An antibody Fv against a Pseudohongiella DUF4440 protein

A single arginine stands out in this site on the DUF4440 domain-containing protein from Pseudohongiella, the only positively charged side chain in a patch of helices and adjoining loops. All the structures and outcomes described here were computed, with each design judged at its modelled interface, and none was measured.

Target sequence: MFESVVMLEIELHDPSVRRNIARLEELLHDDFIEIGRSGAIYDKQQVMSLLMSAAPVDVVSQDYVEHLAGDDLMLITYRSAHVDSEGVLTNFARRSSLWQQSGSGWRLRFHQGTPTDAFDKNKT

Starting Fv: VH: QVQLVQSGAEVKKPGASVKVSCKASGYTFTDYKIVWVRQAPGQGLEWMGDLYPENGKAFYSENFKGRVTMTRDTSTSTVYMELSSLRSEDTAVYYCARGEVFKFAFGHWGQGTLVTVSS VL: DIQMTQSPSSLSASVGDRVTITCQASQDIKKYLSWYQQKPGKAPKLLIYYADKLADGVPSRFSGSGSGQDYTLTISSLQPEDFATYYCLQVFSTPLTFGQGTKLEIK

Residues are numbered sequentially along each chain, without a standard antibody scheme. Antibody residues are labelled heavy-chain or light-chain, and unlabelled residues belong to the target.

In the starting model, that arginine, R19, formed a salt bridge with heavy-chain D50, while the rest of CDR-H2 lay along the stretch from M52 to P56. CDR-H3 met the helix carrying Q45 and S49, and the light chain covered I21, A22 and E25 and reached Q45.

1. Light-chain F92Y added a hydroxyl to a CDR-L3 ring that rested against I21, A22 and E25, with a main-chain hydrogen bond to A22. Predicted binding was essentially unchanged, and phenylalanine stayed. Tyrosine made the same contacts, its hydroxyl apparently finding no partner.

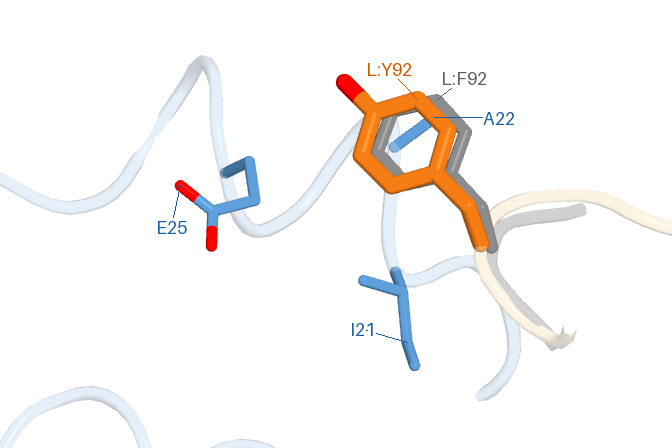
Light-chain F92Y beside I21, A22 and E25, with the old side chain in gray, the new one in orange and target residues in blue. The close-ups each come from a single predicted structure, whose polar contacts are dashed; the text goes by what most predictions agree on, which may be fewer bonds.

2. Heavy-chain K33Y replaced a CDR-H1 lysine that only grazed M52 and S53. The mutant was predicted to bind more tightly and became the best design so far. Tyrosine packed against both residues, probably because a broad ring covers this uncharged end of the helix better than a flexible, charged chain.

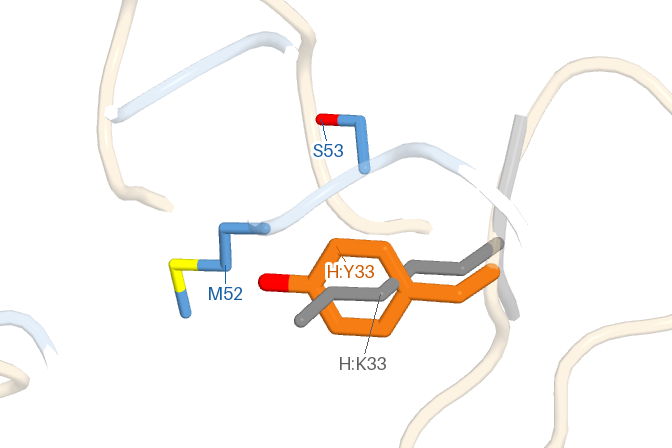
Heavy-chain K33Y with M52 and S53.

3. Light-chain Y50R, in CDR-L2, removed a tyrosine that both lay against Q45 and hydrogen-bonded to it. The calculation had no real preference, so tyrosine was retained. Arginine kept a hydrogen bond but lost the packing, while light-chain Y32 gained its own bond to Q45. The glutamine amide seemed content with either polar partner.

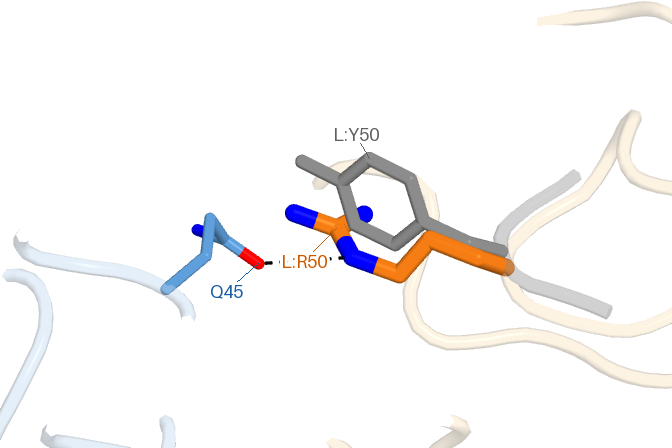
Light-chain Y50R with Q45.

4. Heavy-chain F59P put proline in place of a CDR-H2 ring touching R19 and P56. This mutant came out about level with the best design so far and was not kept. Proline still met R19 but no longer reached P56, suggesting that this particular contact contributed little.

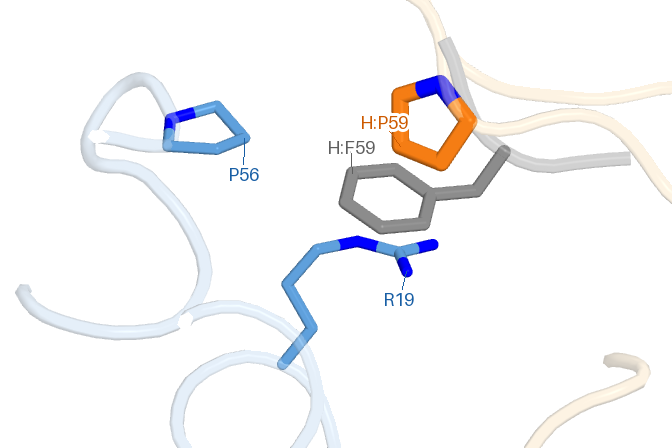
Heavy-chain F59P with R19 and P56.

5. Light-chain V91I lengthened a CDR-L3 valine at the edge of contact with I21 and M52. Predicted binding hardly moved, and valine remained. Isoleucine did pack on both hydrophobic residues, so the contacts alone do not explain the lack of benefit.

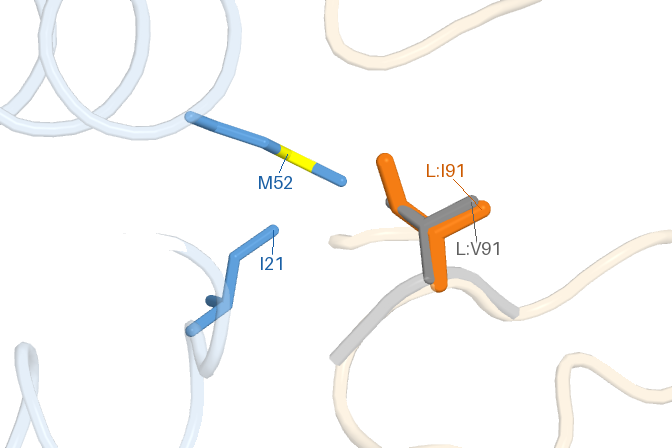
Light-chain V91I with I21 and M52.

6. Heavy-chain F102Y altered a CDR-H3 residue whose ring lay on Q46 and L50 and whose backbone hydrogen-bonded to S49. The mutation was neither favored nor disfavored, and it was left behind. All those interactions survived, as might be expected when the ring and main chain do the work.

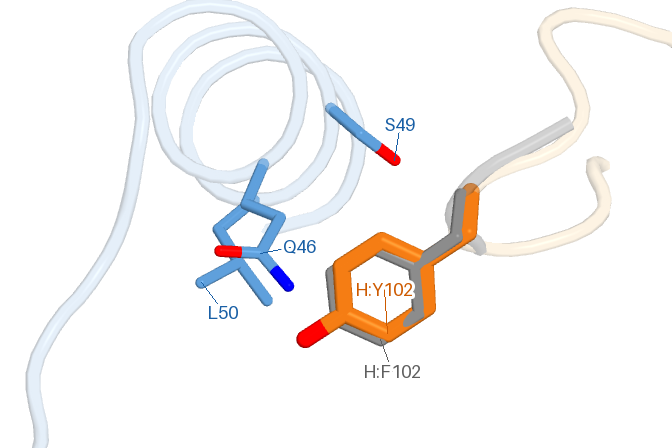
Heavy-chain F102Y with Q46, S49 and L50.

7. Light-chain S93V exchanged a CDR-L3 serine that brushed N20 and A22. The calculation rated the two designs alike, and serine stayed. Valine merely skimmed A22, and light-chain Y32 again picked up a hydrogen bond to Q45. The position was probably too peripheral for this change in polarity to matter.

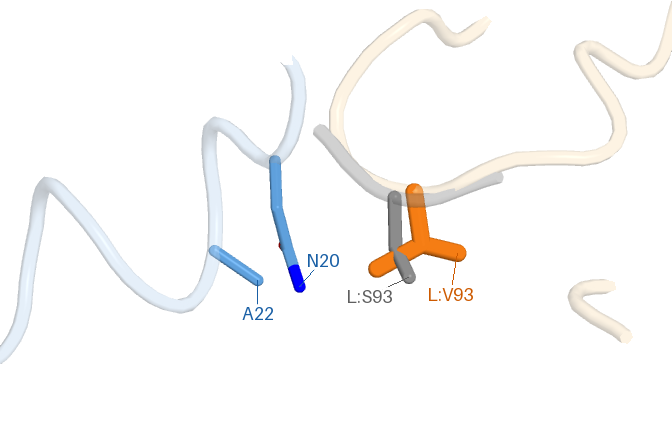
Light-chain S93V with N20 and A22.

8. Heavy-chain Y33A cut the tyrosine lying on M52 and S53 back to a methyl group. The mutant was predicted to bind far more weakly and was dropped. Alanine retained only a glancing contact with S53, and new packing of heavy-chain F102 on S49 did not compensate. Together with the lysine comparison, this suggested that the position needed a side chain large enough to cover the helix end.

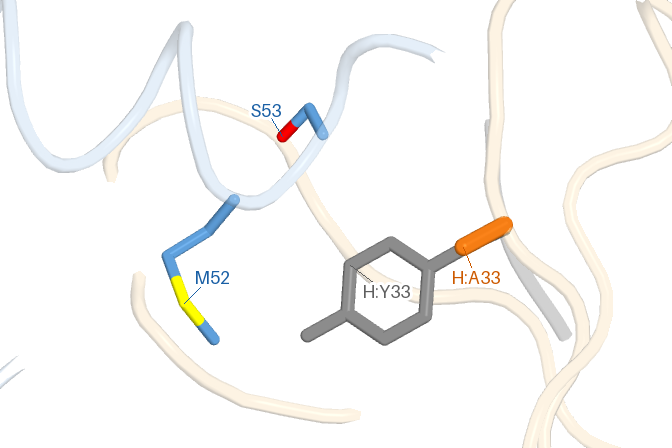
Heavy-chain Y33A with M52 and S53.

9. Heavy-chain Y52V substituted a CDR-H2 tyrosine that hydrogen-bonded to the backbone of M52 and stretched across S53, A54, A55 and P56. The calculation strongly disfavored it, so tyrosine stayed. Valine reached only A55 and P56 and could not make the hydrogen bond. Heavy-chain K57 and F59 also lost P56, and light-chain Y32 lost M48, although it gained a bond to Q45 and heavy-chain F102 gained packing on S49. The tyrosine probably both gripped the target loop and helped seat its neighbors there.

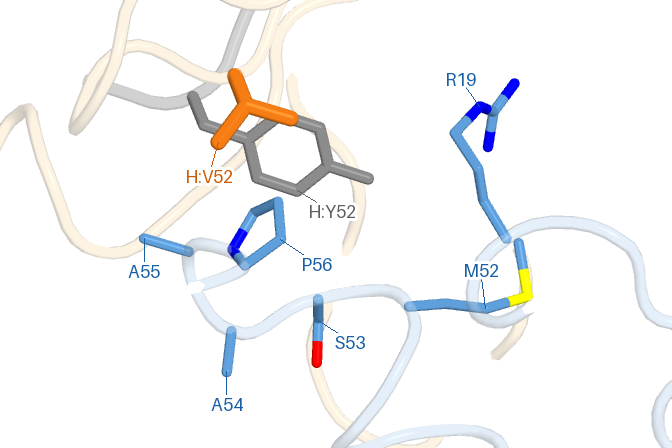
Heavy-chain Y52V with R19 and the stretch from M52 to P56.

10. Light-chain L96Q changed a CDR-L3 leucine that had no consistent contact with the target. Tighter binding was predicted, and this mutant, which also carried heavy-chain Y33, became the best design so far. Glutamine came just within reach of R19 and M52. Heavy-chain F102 gained packing on S49, while heavy-chain F104 and light-chain Y32 both lost M48. An amide may suit the surroundings of the arginine better than leucine, but these small shifts do not clearly account for the gain.

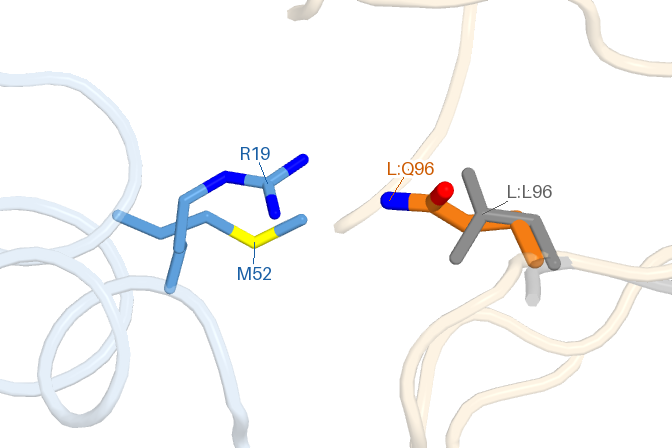
Light-chain L96Q with R19 and M52.

11. Heavy-chain V101T introduced a hydroxyl at a CDR-H3 valine in marginal contact with S49, L50 and S53. It made no appreciable difference to the prediction and was not adopted. Threonine, similar in shape, stayed just as loosely engaged. Nearby, heavy-chain F104 regained M48 as heavy-chain F102 lost its packing on S49.

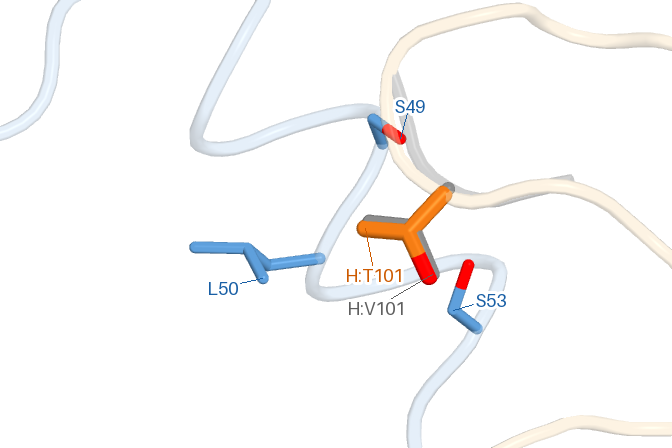
Heavy-chain V101T with S49, L50 and S53.

12. Light-chain V91I was tried again, now alongside light-chain Q96, with the valine still only grazing I21 and M52. The computed result was a tie, and valine was kept. As before, isoleucine packed on both residues, so there appeared to be room for an extra carbon but little reward for it.

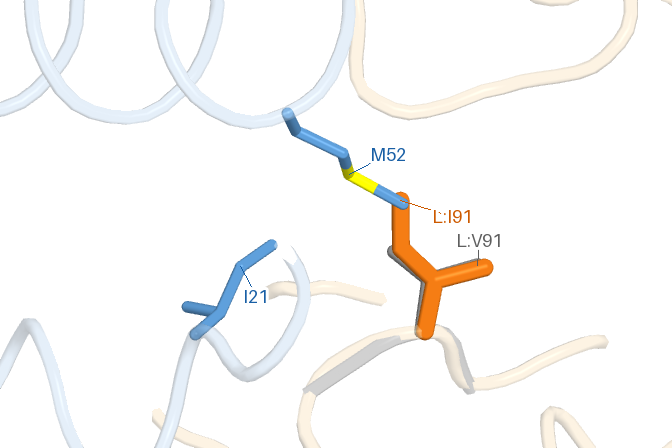
Light-chain V91I with I21 and M52.

13. Heavy-chain E54R reversed the charge of a CDR-H2 residue resting on A55. Predicted affinity stayed about the same, and glutamate remained. Arginine rested on A55 too. Neither side chain formed a salt bridge with the target, which may be why the sign of the charge mattered so little.

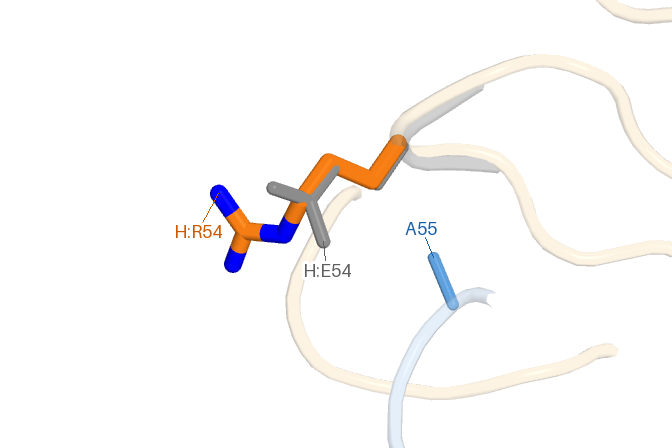
Heavy-chain E54R with A55.

14. Heavy-chain F104L traded a CDR-H3 ring packed on I21 and S49 for a branched aliphatic side chain. This mutant was predicted to bind more weakly and was set aside. Leucine held S49 and met M52 but lost I21, and the backbone hydrogen bond from heavy-chain F102 to S49 disappeared. The ring probably bridged the two helices and steadied CDR-H3 in a way that leucine could not.

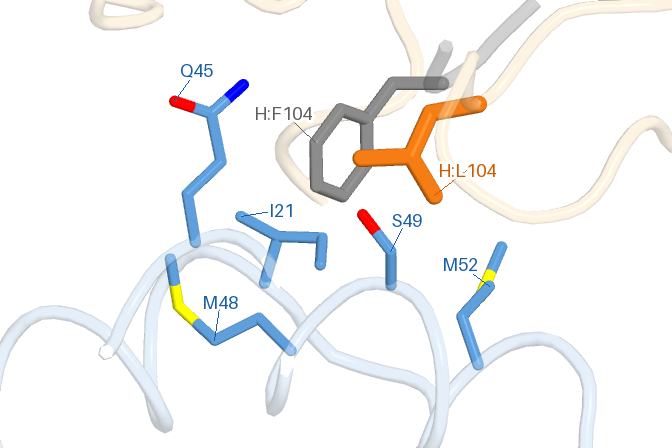
Heavy-chain F104L with I21, Q45, M48, S49 and M52.

15. Light-chain F92Y was revisited where the phenylalanine now made main-chain hydrogen bonds with both I21 and A22, while still packing on them and on E25. The calculation was indifferent, so phenylalanine stayed. Tyrosine reproduced every contact, again suggesting that the hydroxyl added nothing.

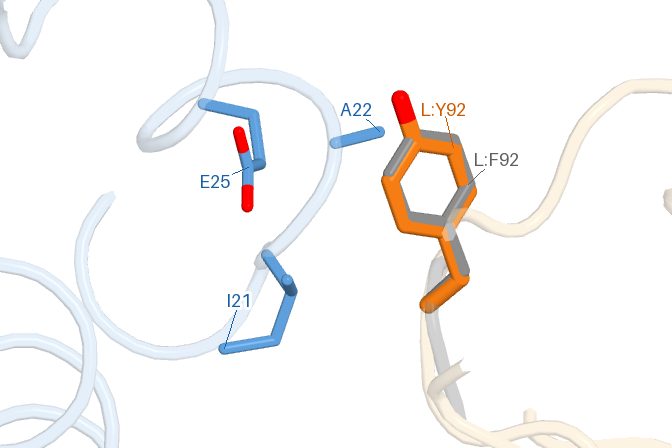
Light-chain F92Y with I21, A22 and E25.

16. Heavy-chain Y52D placed a short, acidic side chain where tyrosine bonded to the M52 backbone and covered S53 through P56. It was heavily disfavored by the calculation and was discarded. No reliable bound arrangement emerged, so its contacts cannot be described. Like valine, aspartate lacks the ring and its reach, and putting a charge against this largely nonpolar loop may have cost more still.

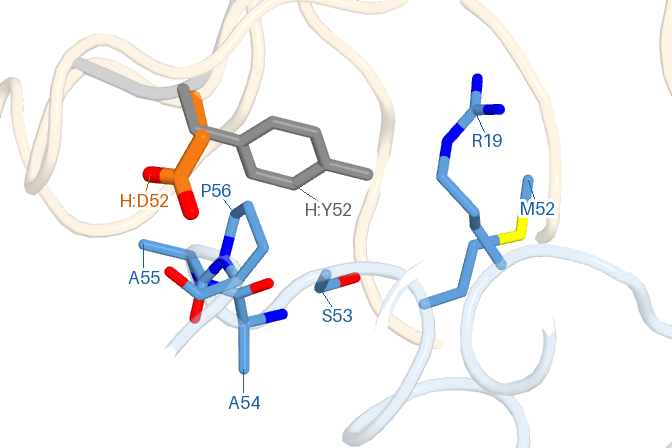
Heavy-chain Y52D, laid onto the earlier design's pose, with R19 and the stretch from M52 to P56.

The best design overall was mutant 10, combining heavy-chain K33Y and light-chain L96Q. It was predicted to bind far more tightly than the starting Fv, and its interface was modelled with confidence.

Final Fv: VH: QVQLVQSGAEVKKPGASVKVSCKASGYTFTDYYIVWVRQAPGQGLEWMGDLYPENGKAFYSENFKGRVTMTRDTSTSTVYMELSSLRSEDTAVYYCARGEVFKFAFGHWGQGTLVTVSS VL: DIQMTQSPSSLSASVGDRVTITCQASQDIKKYLSWYQQKPGKAPKLLIYYADKLADGVPSRFSGSGSGQDYTLTISSLQPEDFATYYCLQVFSTPQTFGQGTKLEIK

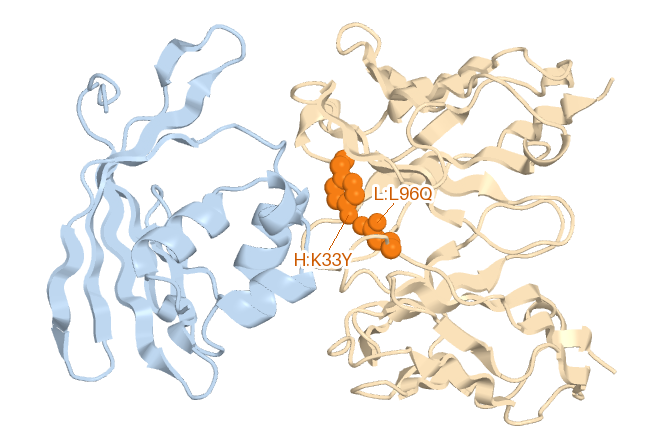
The final complex, with the target in pale blue, the Fv in pale orange and the side chains that differ from the start as orange spheres.

For this target, the predictions favored aromatic rings at three heavy-chain positions: Y33 over S53, Y52 along the loop from A54 to P56 with its hydrogen bond to the M52 backbone, and F104 between I21 and S49. They also preferred glutamine to leucine at light-chain 96, near R19, for less certain reasons. The salt bridge from heavy-chain D50 to R19 and the hydrogen bond from light-chain Y32 to E25 persisted in the final model, though neither residue was mutated.

Either phenylalanine or tyrosine served at heavy-chain 102 and light-chain 92, and either tyrosine or arginine at light-chain 50, facing Q45. The substitutions tried at heavy-chain 54, 59 and 101 and light-chain 91 and 93 changed little. What the predictions argued against was shrinking any of the three key rings, above all the tyrosines at heavy-chain 33 and 52.